The target is the CopZ zinc binding domain-containing protein from Nitrosomonas, possibly just one domain of it.

Target sequence: MNCKTCGKDLGLGPRYVLLDETQICLWRAPDAMPEVNIGEAAILGYYCCEQHAIEAASSYLTLAGAEATWPDVLPIENCGICKESFNTNLWHKVLTLSKERGHVEKPEIINNKYVARFCQKCNPVV

Starting minibinder sequence: RDLREYIRELAERQERLGLMTRADRDRVEELVRDPGGLTDPAGYAAYLDIYSRAIARQRRRIASSGGRVSDEQLAAFLRDRDRLRAEVEELQ

Backbone model:
Amino acid sequence: MNCKTCGKDLGLGPRYVLLDETQICLWRAPDAMPEVNIGEAAILGYYCCEQHAIEAASSYLTLAGAEATWPDVLPIENCGICKESFNTNLWHKVLTLSKERGHVEKPEIINNKYVARFCQKCNPVV
Amino acid sequence: RDLREYIRELAERQERLGLMTRADRDRVEELVRDPGGLTDPAGYAAYLDIYSRAIARQRRRIASSGGRVSDEQLAAFLRDRDRLRAEVEELQ
């Protein structure tokens, strides 16, 4: 596979993956990691470096009328478009950025970040 | 009700689905068995890392299968979601 920005062959080496997905976070207690369920997910691109991935994320966000907020995983989050708070126990869309390596079918996940979350009103999920 | 048992069940399901390695699942079990394992900041951080990586594998698998889960997997997710939502609402 090749970097979507520059065409560099990525092979099995480290790469960045930009994805959008729908998810719901189910919280049993305030001090616990939620159960995260993912409804739909799509790879927007693979990138050879973080800079190219962030540039691609910025392009995606601009088209959506949104900003990167780099949120944590919290019961209440702010929407990247309207800036209003919303409960993550409702289906909502997120943009994520992961660093990985190895085979694309069974990647080793090095890290994972949320770039932005979108409330159902701004980016509704079916 | 028992948070540690819930975390154990989650990790077992994720290993069964191929989203968590056996080594990571064993680490979660160790943290759950130790009375202070999940309240110690280092133990909690280890659990969060393991779970975050399992979720990242799940999203990658869904994206690679055309962005959809099977009807059977979707039905299972919806049943688990509804059950867990009802439990959370009962506690609150």
């Amino acid at each position: 596979m090749n970097c979507k920005t520059c065409g560099k062959d990525l092979g099995l080496g480290p790469r960045y993956v930009l994805l959008d997905e729908t998810q719901i976070c189910l919280w049993r207690a305030p001090d616990a990691m939620p159960e995260v369920n993912i409804g739909e997910a799509a790879i927007l691109g693979y990138y050879c470096c973080e800079q190219h991935a962030i540039e691609a994320a910025s392009s995606y966000l601009t088209l959506a009328g949104a900003e990167a907020t780099w949120p944590d995983v919290l019961p209440i989050e702010n929407c990247g478009i309207c800036k209003e708070s919303f409960n993550t126990n409702l289906w909502h869309k997120v943009l994520t950025l992961s660093k990985e390596r190895g085979h694309v079918e069974k990647p080793e996940i090095i890290n994972n970040k949320y770039v932005a979350r979108f409330c159902q009103k701004c980016n509704p999920v079916v | 009700r028992d948070l540690r048992e819930y975390i154990r069940e989650l990790a077992e399901r994720q290993e069964r689905l191929g989203l968590m390695t056996r080594a990571d699942r064993d680490r979660v079990e160790e943290l759950v068995r130790d009375p202070g394992g999940l309240t110690d900041p280092a133990g909690y951080a280890a659990y969060l890392d393991i779970y975050s990586r399992a979720i990242a594998r799940q999203r990658r698998r869904i994206a690679s299968s055309g962005g959809r889960v099977s009807d059977e997997q979707l039905a299972a997710f919806l049943r688990d979601r509804d059950r867990l939502r009802a439990e959370v609402e009962e506690l609150q």

All structures and outcomes here are computed predictions, not laboratory measurements.

Q: The starting binder, the first template for edits, has no reliable placement on the target, so its contacts are unknown. Could F77Y in its helix 4 boost binding?

A: No, predicted binding stays about level, and the template stands. Y77 hydrogen-bonds to the backbone of target I38 and rests against target W91, without evident benefit.

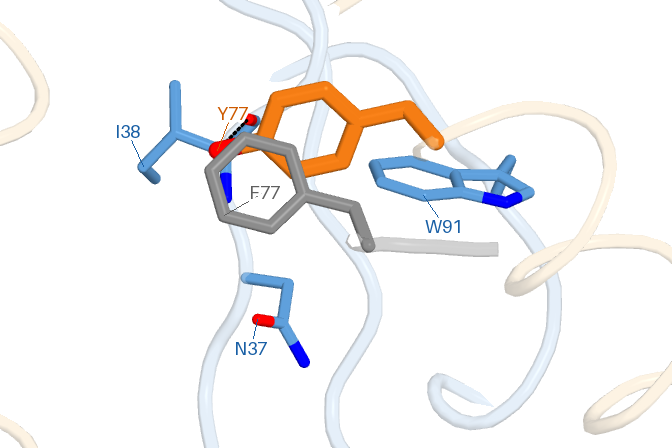
F77Y with target N37, I38 and W91, showing the old side chain in gray, the new in orange and target residues in blue. Dashes in these pictures mark polar contacts in a single prediction; the discussion ignores those that don't recur across predictions.

Q: Suppose a candidate carries R13N in helix 1 and R53Y in helix 3. Is that an upgrade?

A: No, a predicted downgrade. Placement remains uncertain, and neither lost arginine can be singled out.

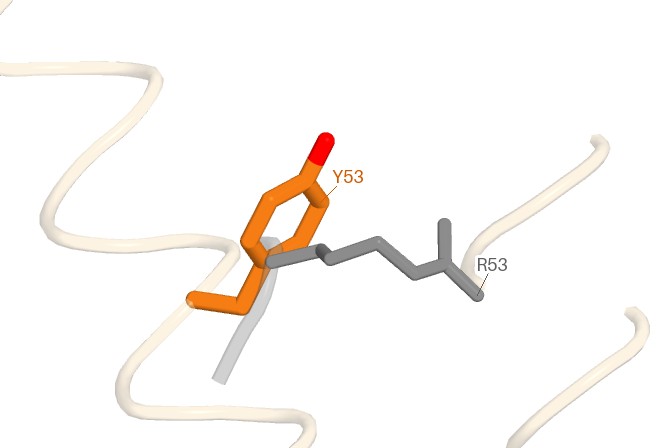
R53Y, with the old binder laid onto the new pose and no target residue close enough to draw.

Q: True or false: Y6R and I7F, both in helix 1, change binding very little.

A: False; predicted binding deteriorates. No dependable contacts emerge to explain why.

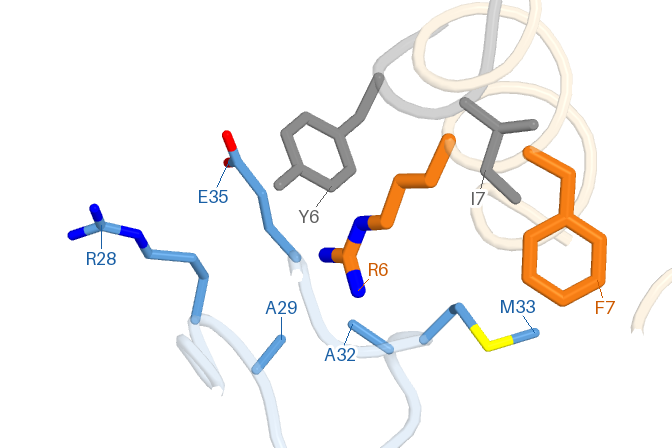
Y6R and I7F with target R28, A29, A32, M33 and E35.

Q: Could Y51K in helix 3 strengthen binding?

A: No, it is predicted to reduce binding. A flexible cation replaces an aromatic ring, but the unsettled pose leaves the cause open.

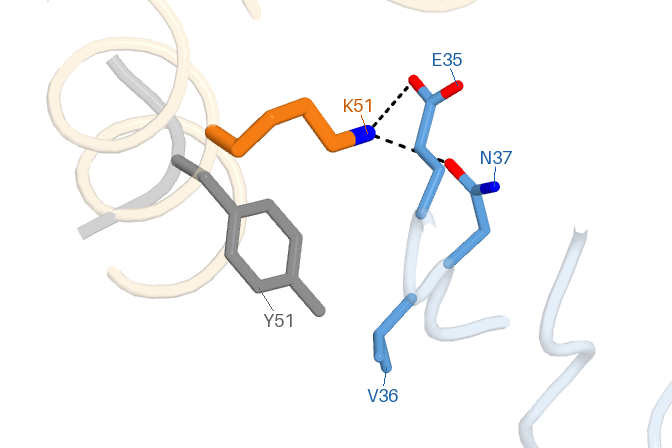
Y51K with target E35, V36 and N37, the old binder laid onto the new pose.

Q: Suppose A63S goes into helix 3 and E87D into helix 4. Would binding benefit?

A: No, the pair is a computed downgrade. Without a trustworthy pose, neither the added hydroxyl nor the shorter acid can be blamed.

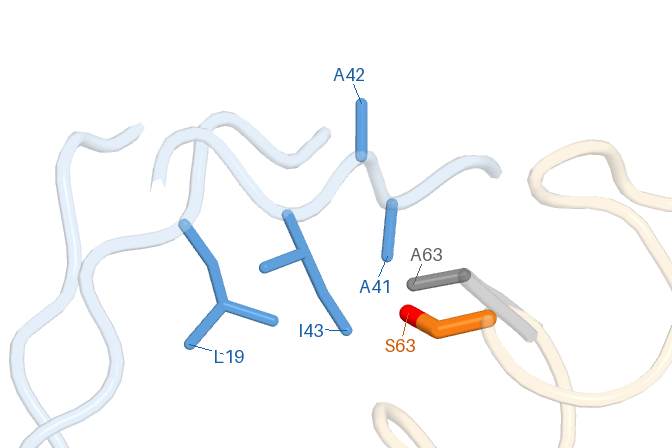
A63S with target L19, A41, A42 and I43.

Q: True or false: L10Y in helix 1 with D80E in helix 4 makes little difference.

A: False; predicted binding improves greatly, and this candidate becomes the template. The binder now has a defined pose, yet Y10 holds no consistent target contact and E80 only grazes target R28. These contacts do not explain the gain, and neither edit can claim it alone.

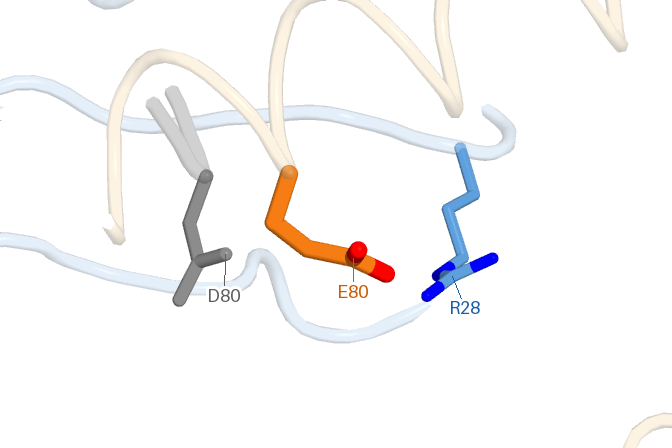
D80E with target R28.

Q: Binder R60 in helix 3 forms a salt bridge with target E100 and a hydrogen bond to the backbone of target V104, while lying near like-charged target R15. Could R60E boost affinity?

A: No, predicted affinity falls sharply, and the pose becomes uncertain. Glutamate probably repels E100, and it cannot donate the hydrogen bond.

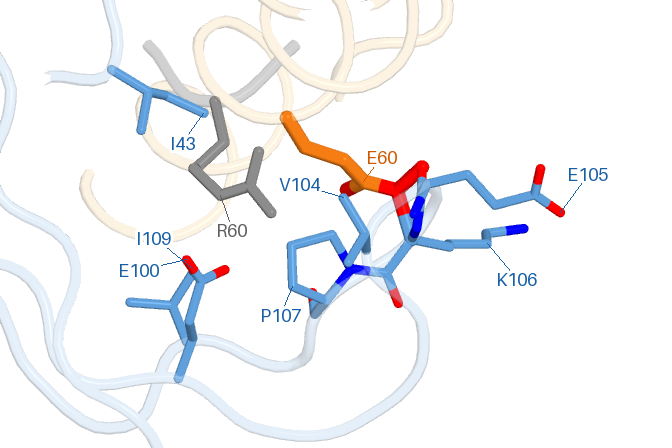
R60E with target I43, E100, V104, E105, K106, P107 and I109.

Q: Binder R68, in a loop, lies against target E40 in a salt bridge. Suppose R68D is swapped in. Is that an upgrade?

A: Yes, a predicted upgrade, and it joins the template. D68 only brushes target E105 and K106. Elsewhere, binder Y6 gains a hydrogen bond to target E35, and binder Q58 gains one to the backbone of target I38. Against that, binder E80 nears like-charged E35, binder S52 loses its hydrogen bond to target N112, and binder V69 lets go of target G39. The benefit may come from this redistribution more than from aspartate's own contacts.

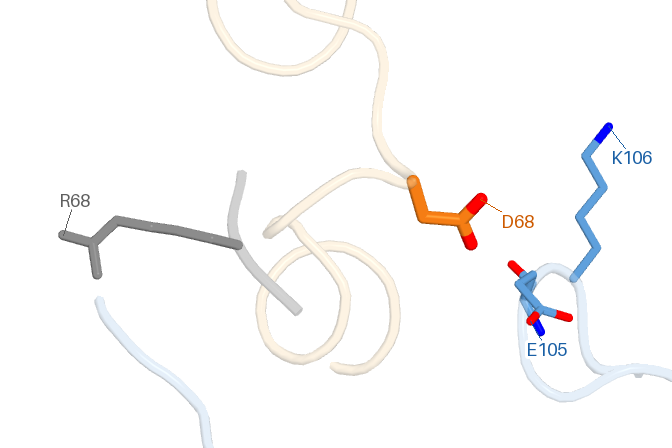
R68D with target E105 and K106, the old binder laid onto the new pose.

Q: Binder R59 in helix 3 nestles against target L19, E21 and T96, with a salt bridge to E21 and hydrogen bonds to T96 and target N112. True or false: R59E changes binding very little.

A: False; modelled binding deteriorates severely, leaving no reliable pose. The shorter acid likely breaks this network and repels E21.

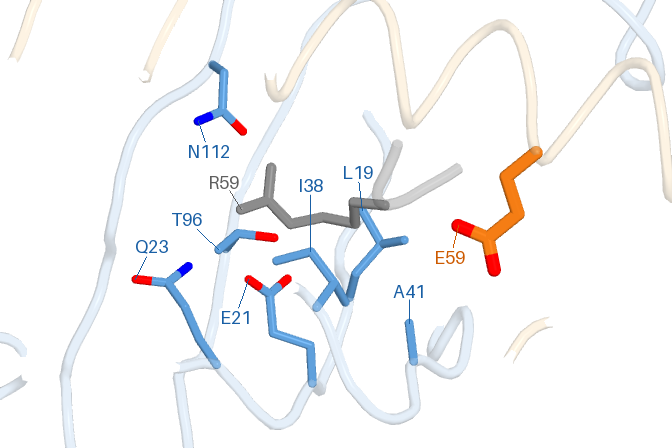
R59E with target L19, E21, Q23, I38, A41, T96 and N112, the candidate laid onto the template's pose.

Q: Binder L48 in helix 3 leans on target M33. Could L48F tighten binding?

A: No, binding is expected to weaken. F48 still meets M33, so contacts alone do not explain the loss; the rigid ring may fit less well.

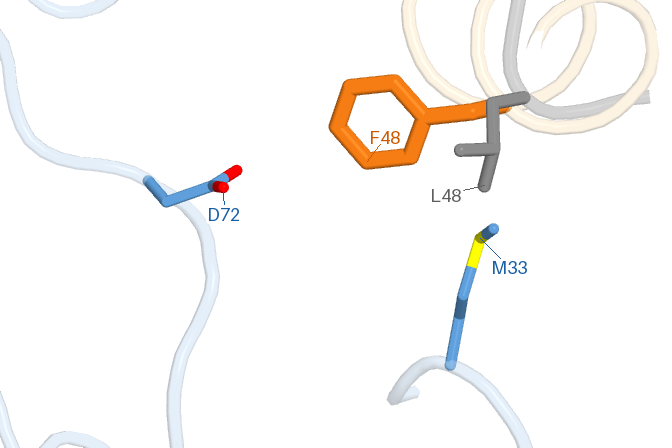
L48F with target M33 and D72.

Q: The binder's loop residue D68 skims target E105 and K106, and its E87 in helix 4 forms a salt bridge with target R28. Would D68T with E87D be an upgrade?

A: No, the prediction is more of a wash, and the template stays. The pose shifts, bringing T68 against target I43 and L44. Binder V69 also meets L44, and its backbone hydrogen-bonds to target K4 and I43.

D87 keeps no lasting contact, binder L84 leaves target L26, and binder E80 and R83 move clear of like charges on the target. Gains and losses may cancel.

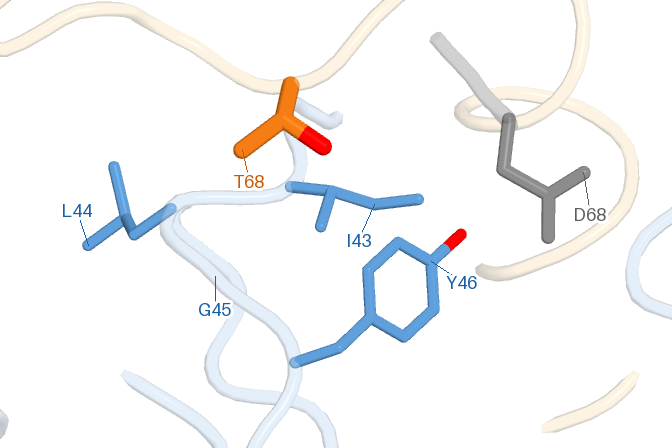
D68T with target I43, L44, G45 and Y46, the old binder laid onto the new pose.

Q: Binder Y6 in helix 1 rests on target R28 and A32 and hydrogen-bonds to target E35. True or false: Y6W leaves binding much the same.

A: False; predicted binding drops steeply, and placement becomes unreliable. Tryptophan is bulkier and lacks the hydroxyl, so it probably cannot reproduce tyrosine's fit and its bond to E35.

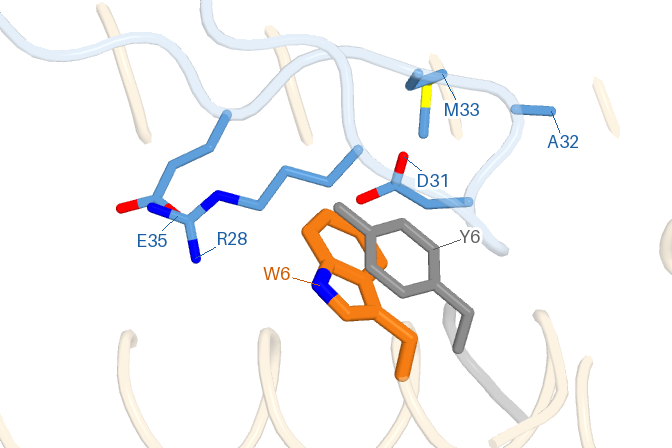
Y6W with target R28, D31, A32, M33 and E35.

Q: Binder A63 in helix 3 sits against target A41 and I43. Could A63F boost binding?

A: No, computed binding is far weaker, with no settled pose. A spot that suits a methyl group probably has no room for a ring.

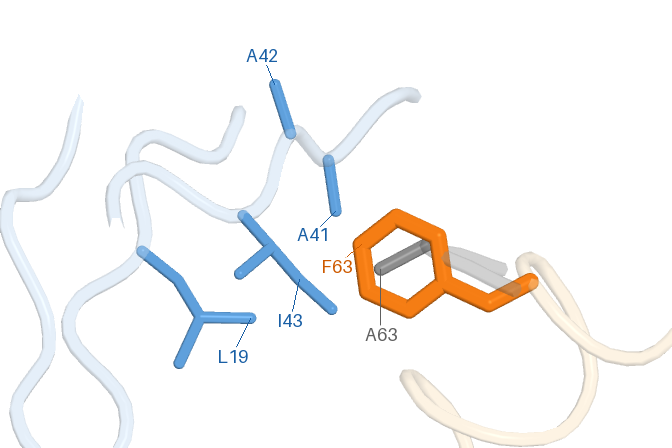
A63F with target L19, A41, A42 and I43.

Q: Binder R13 in helix 1 forms a salt bridge with target E35. Suppose R13V is swapped in. Is that an upgrade?

A: No, a large predicted downgrade that leaves the pose in doubt. Short, uncharged valine cannot pair with E35, which likely accounts for the loss.

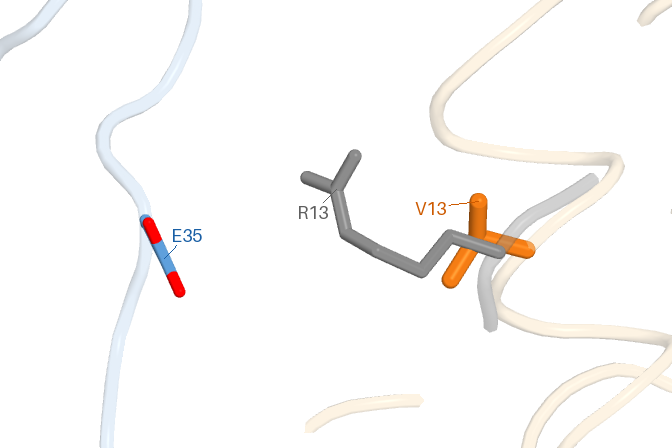
R13V with target E35.

Q: Binder L84 in helix 4 contacts target L26. True or false: L84Y has little effect on binding.

A: False; predicted binding deteriorates. The pose shifts and Y84 just reaches target Q120. Binder E87 loses its salt bridge with target R28, while binder E80 and R83 escape nearby like charges. The D68T and E87D candidate sheds the same contacts at no net cost, so they do not fully explain this result.

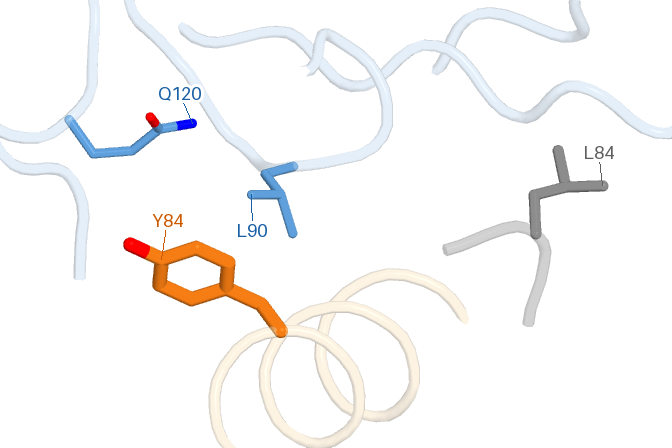
L84Y with target L90 and Q120, the old binder laid onto the new pose.

Q: Binder R81 in helix 4 makes only glancing contact with target N37, I38 and G39. Could R81K boost affinity?

A: Yes, predicted affinity rises, and the edit enters the template. K81 hydrogen-bonds to N37 and the backbone of I38. Binder R59 also settles against I38, while binder L84 parts from target L26. The shorter lysine plausibly positions its charge better for these hydrogen bonds.

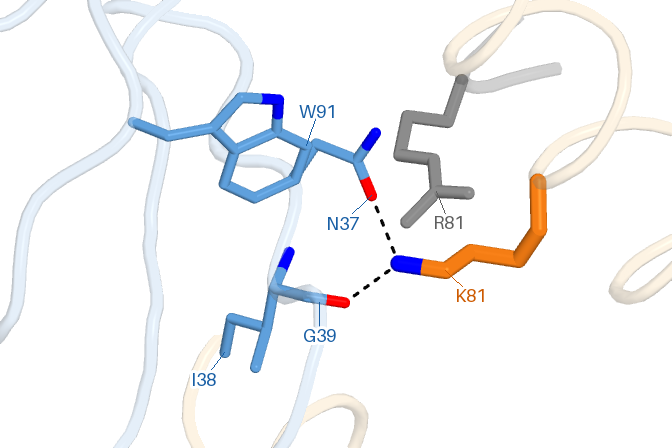
R81K with target N37, I38, G39 and W91.

Q: Binder A63 in helix 3 still touches target A41 and I43, and binder E87 in helix 4 pairs with target R28. Suppose a candidate carries A63M and E87W. Is that an upgrade?

A: No, a steep predicted downgrade, without a dependable pose. Crowding at position 63 would agree with A63F, but E87W also removes a salt bridge, and the effects cannot be separated.

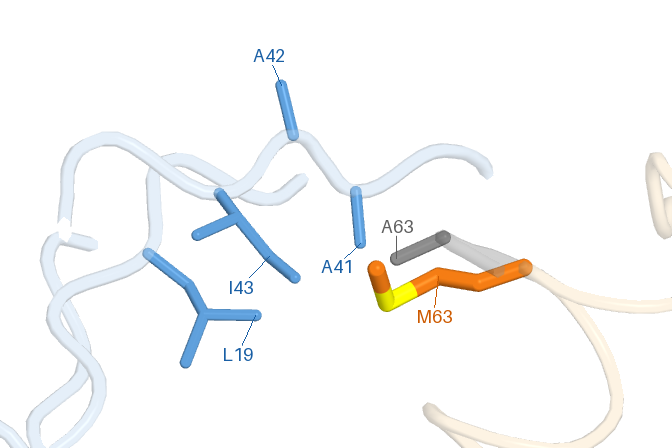
A63M with target L19, A41, A42 and I43.

The best design carries L10Y, R68D, D80E and R81K, and is predicted to bind far better than the start, with a confidently modelled interface.

Final sequence: RDLREYIREYAERQERLGLMTRADRDRVEELVRDPGGLTDPAGYAAYLDIYSRAIARQRRRIASSGGDVSDEQLAAFLREKDRLRAEVEELQ

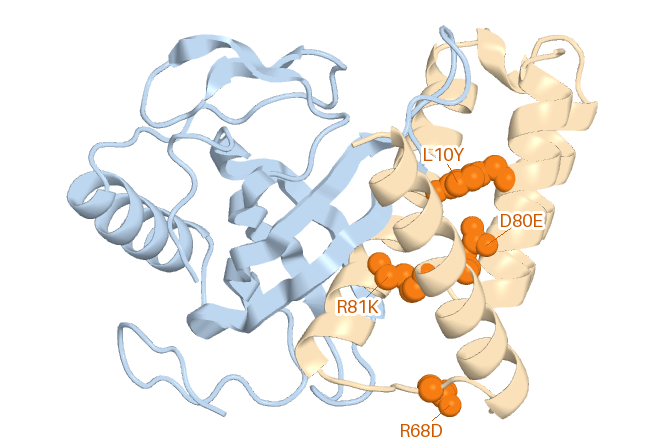
The final complex, with the target pale blue, the binder pale orange and side chains that differ from the start as orange spheres.

Q: What does this target want from a binder?

A: On binder helix 3, the predictions favor arginines at 59 and 60, facing target E21 and E100, a small alanine at 63, and leucine over phenylalanine at 48. Binder Y51, I55, Q58 and I62 line the target stretch from M33 to A41. On helix 1, they favor Y6 and R13, which engage target E35 through a hydrogen bond and a salt bridge.

On helix 4, lysine is preferred at 81, where it reaches target N37 and I38, and leucine is preferred to tyrosine at 84. Binder Y10 and E80 are supported only as a pair. In the loop, aspartate at 68 beats arginine, though threonine does about as well when accompanied by E87D.

The predictions argue most strongly against reversing the charge at binder positions 59 or 60, adding bulk at 63, or placing tryptophan at 6 or valine at 13.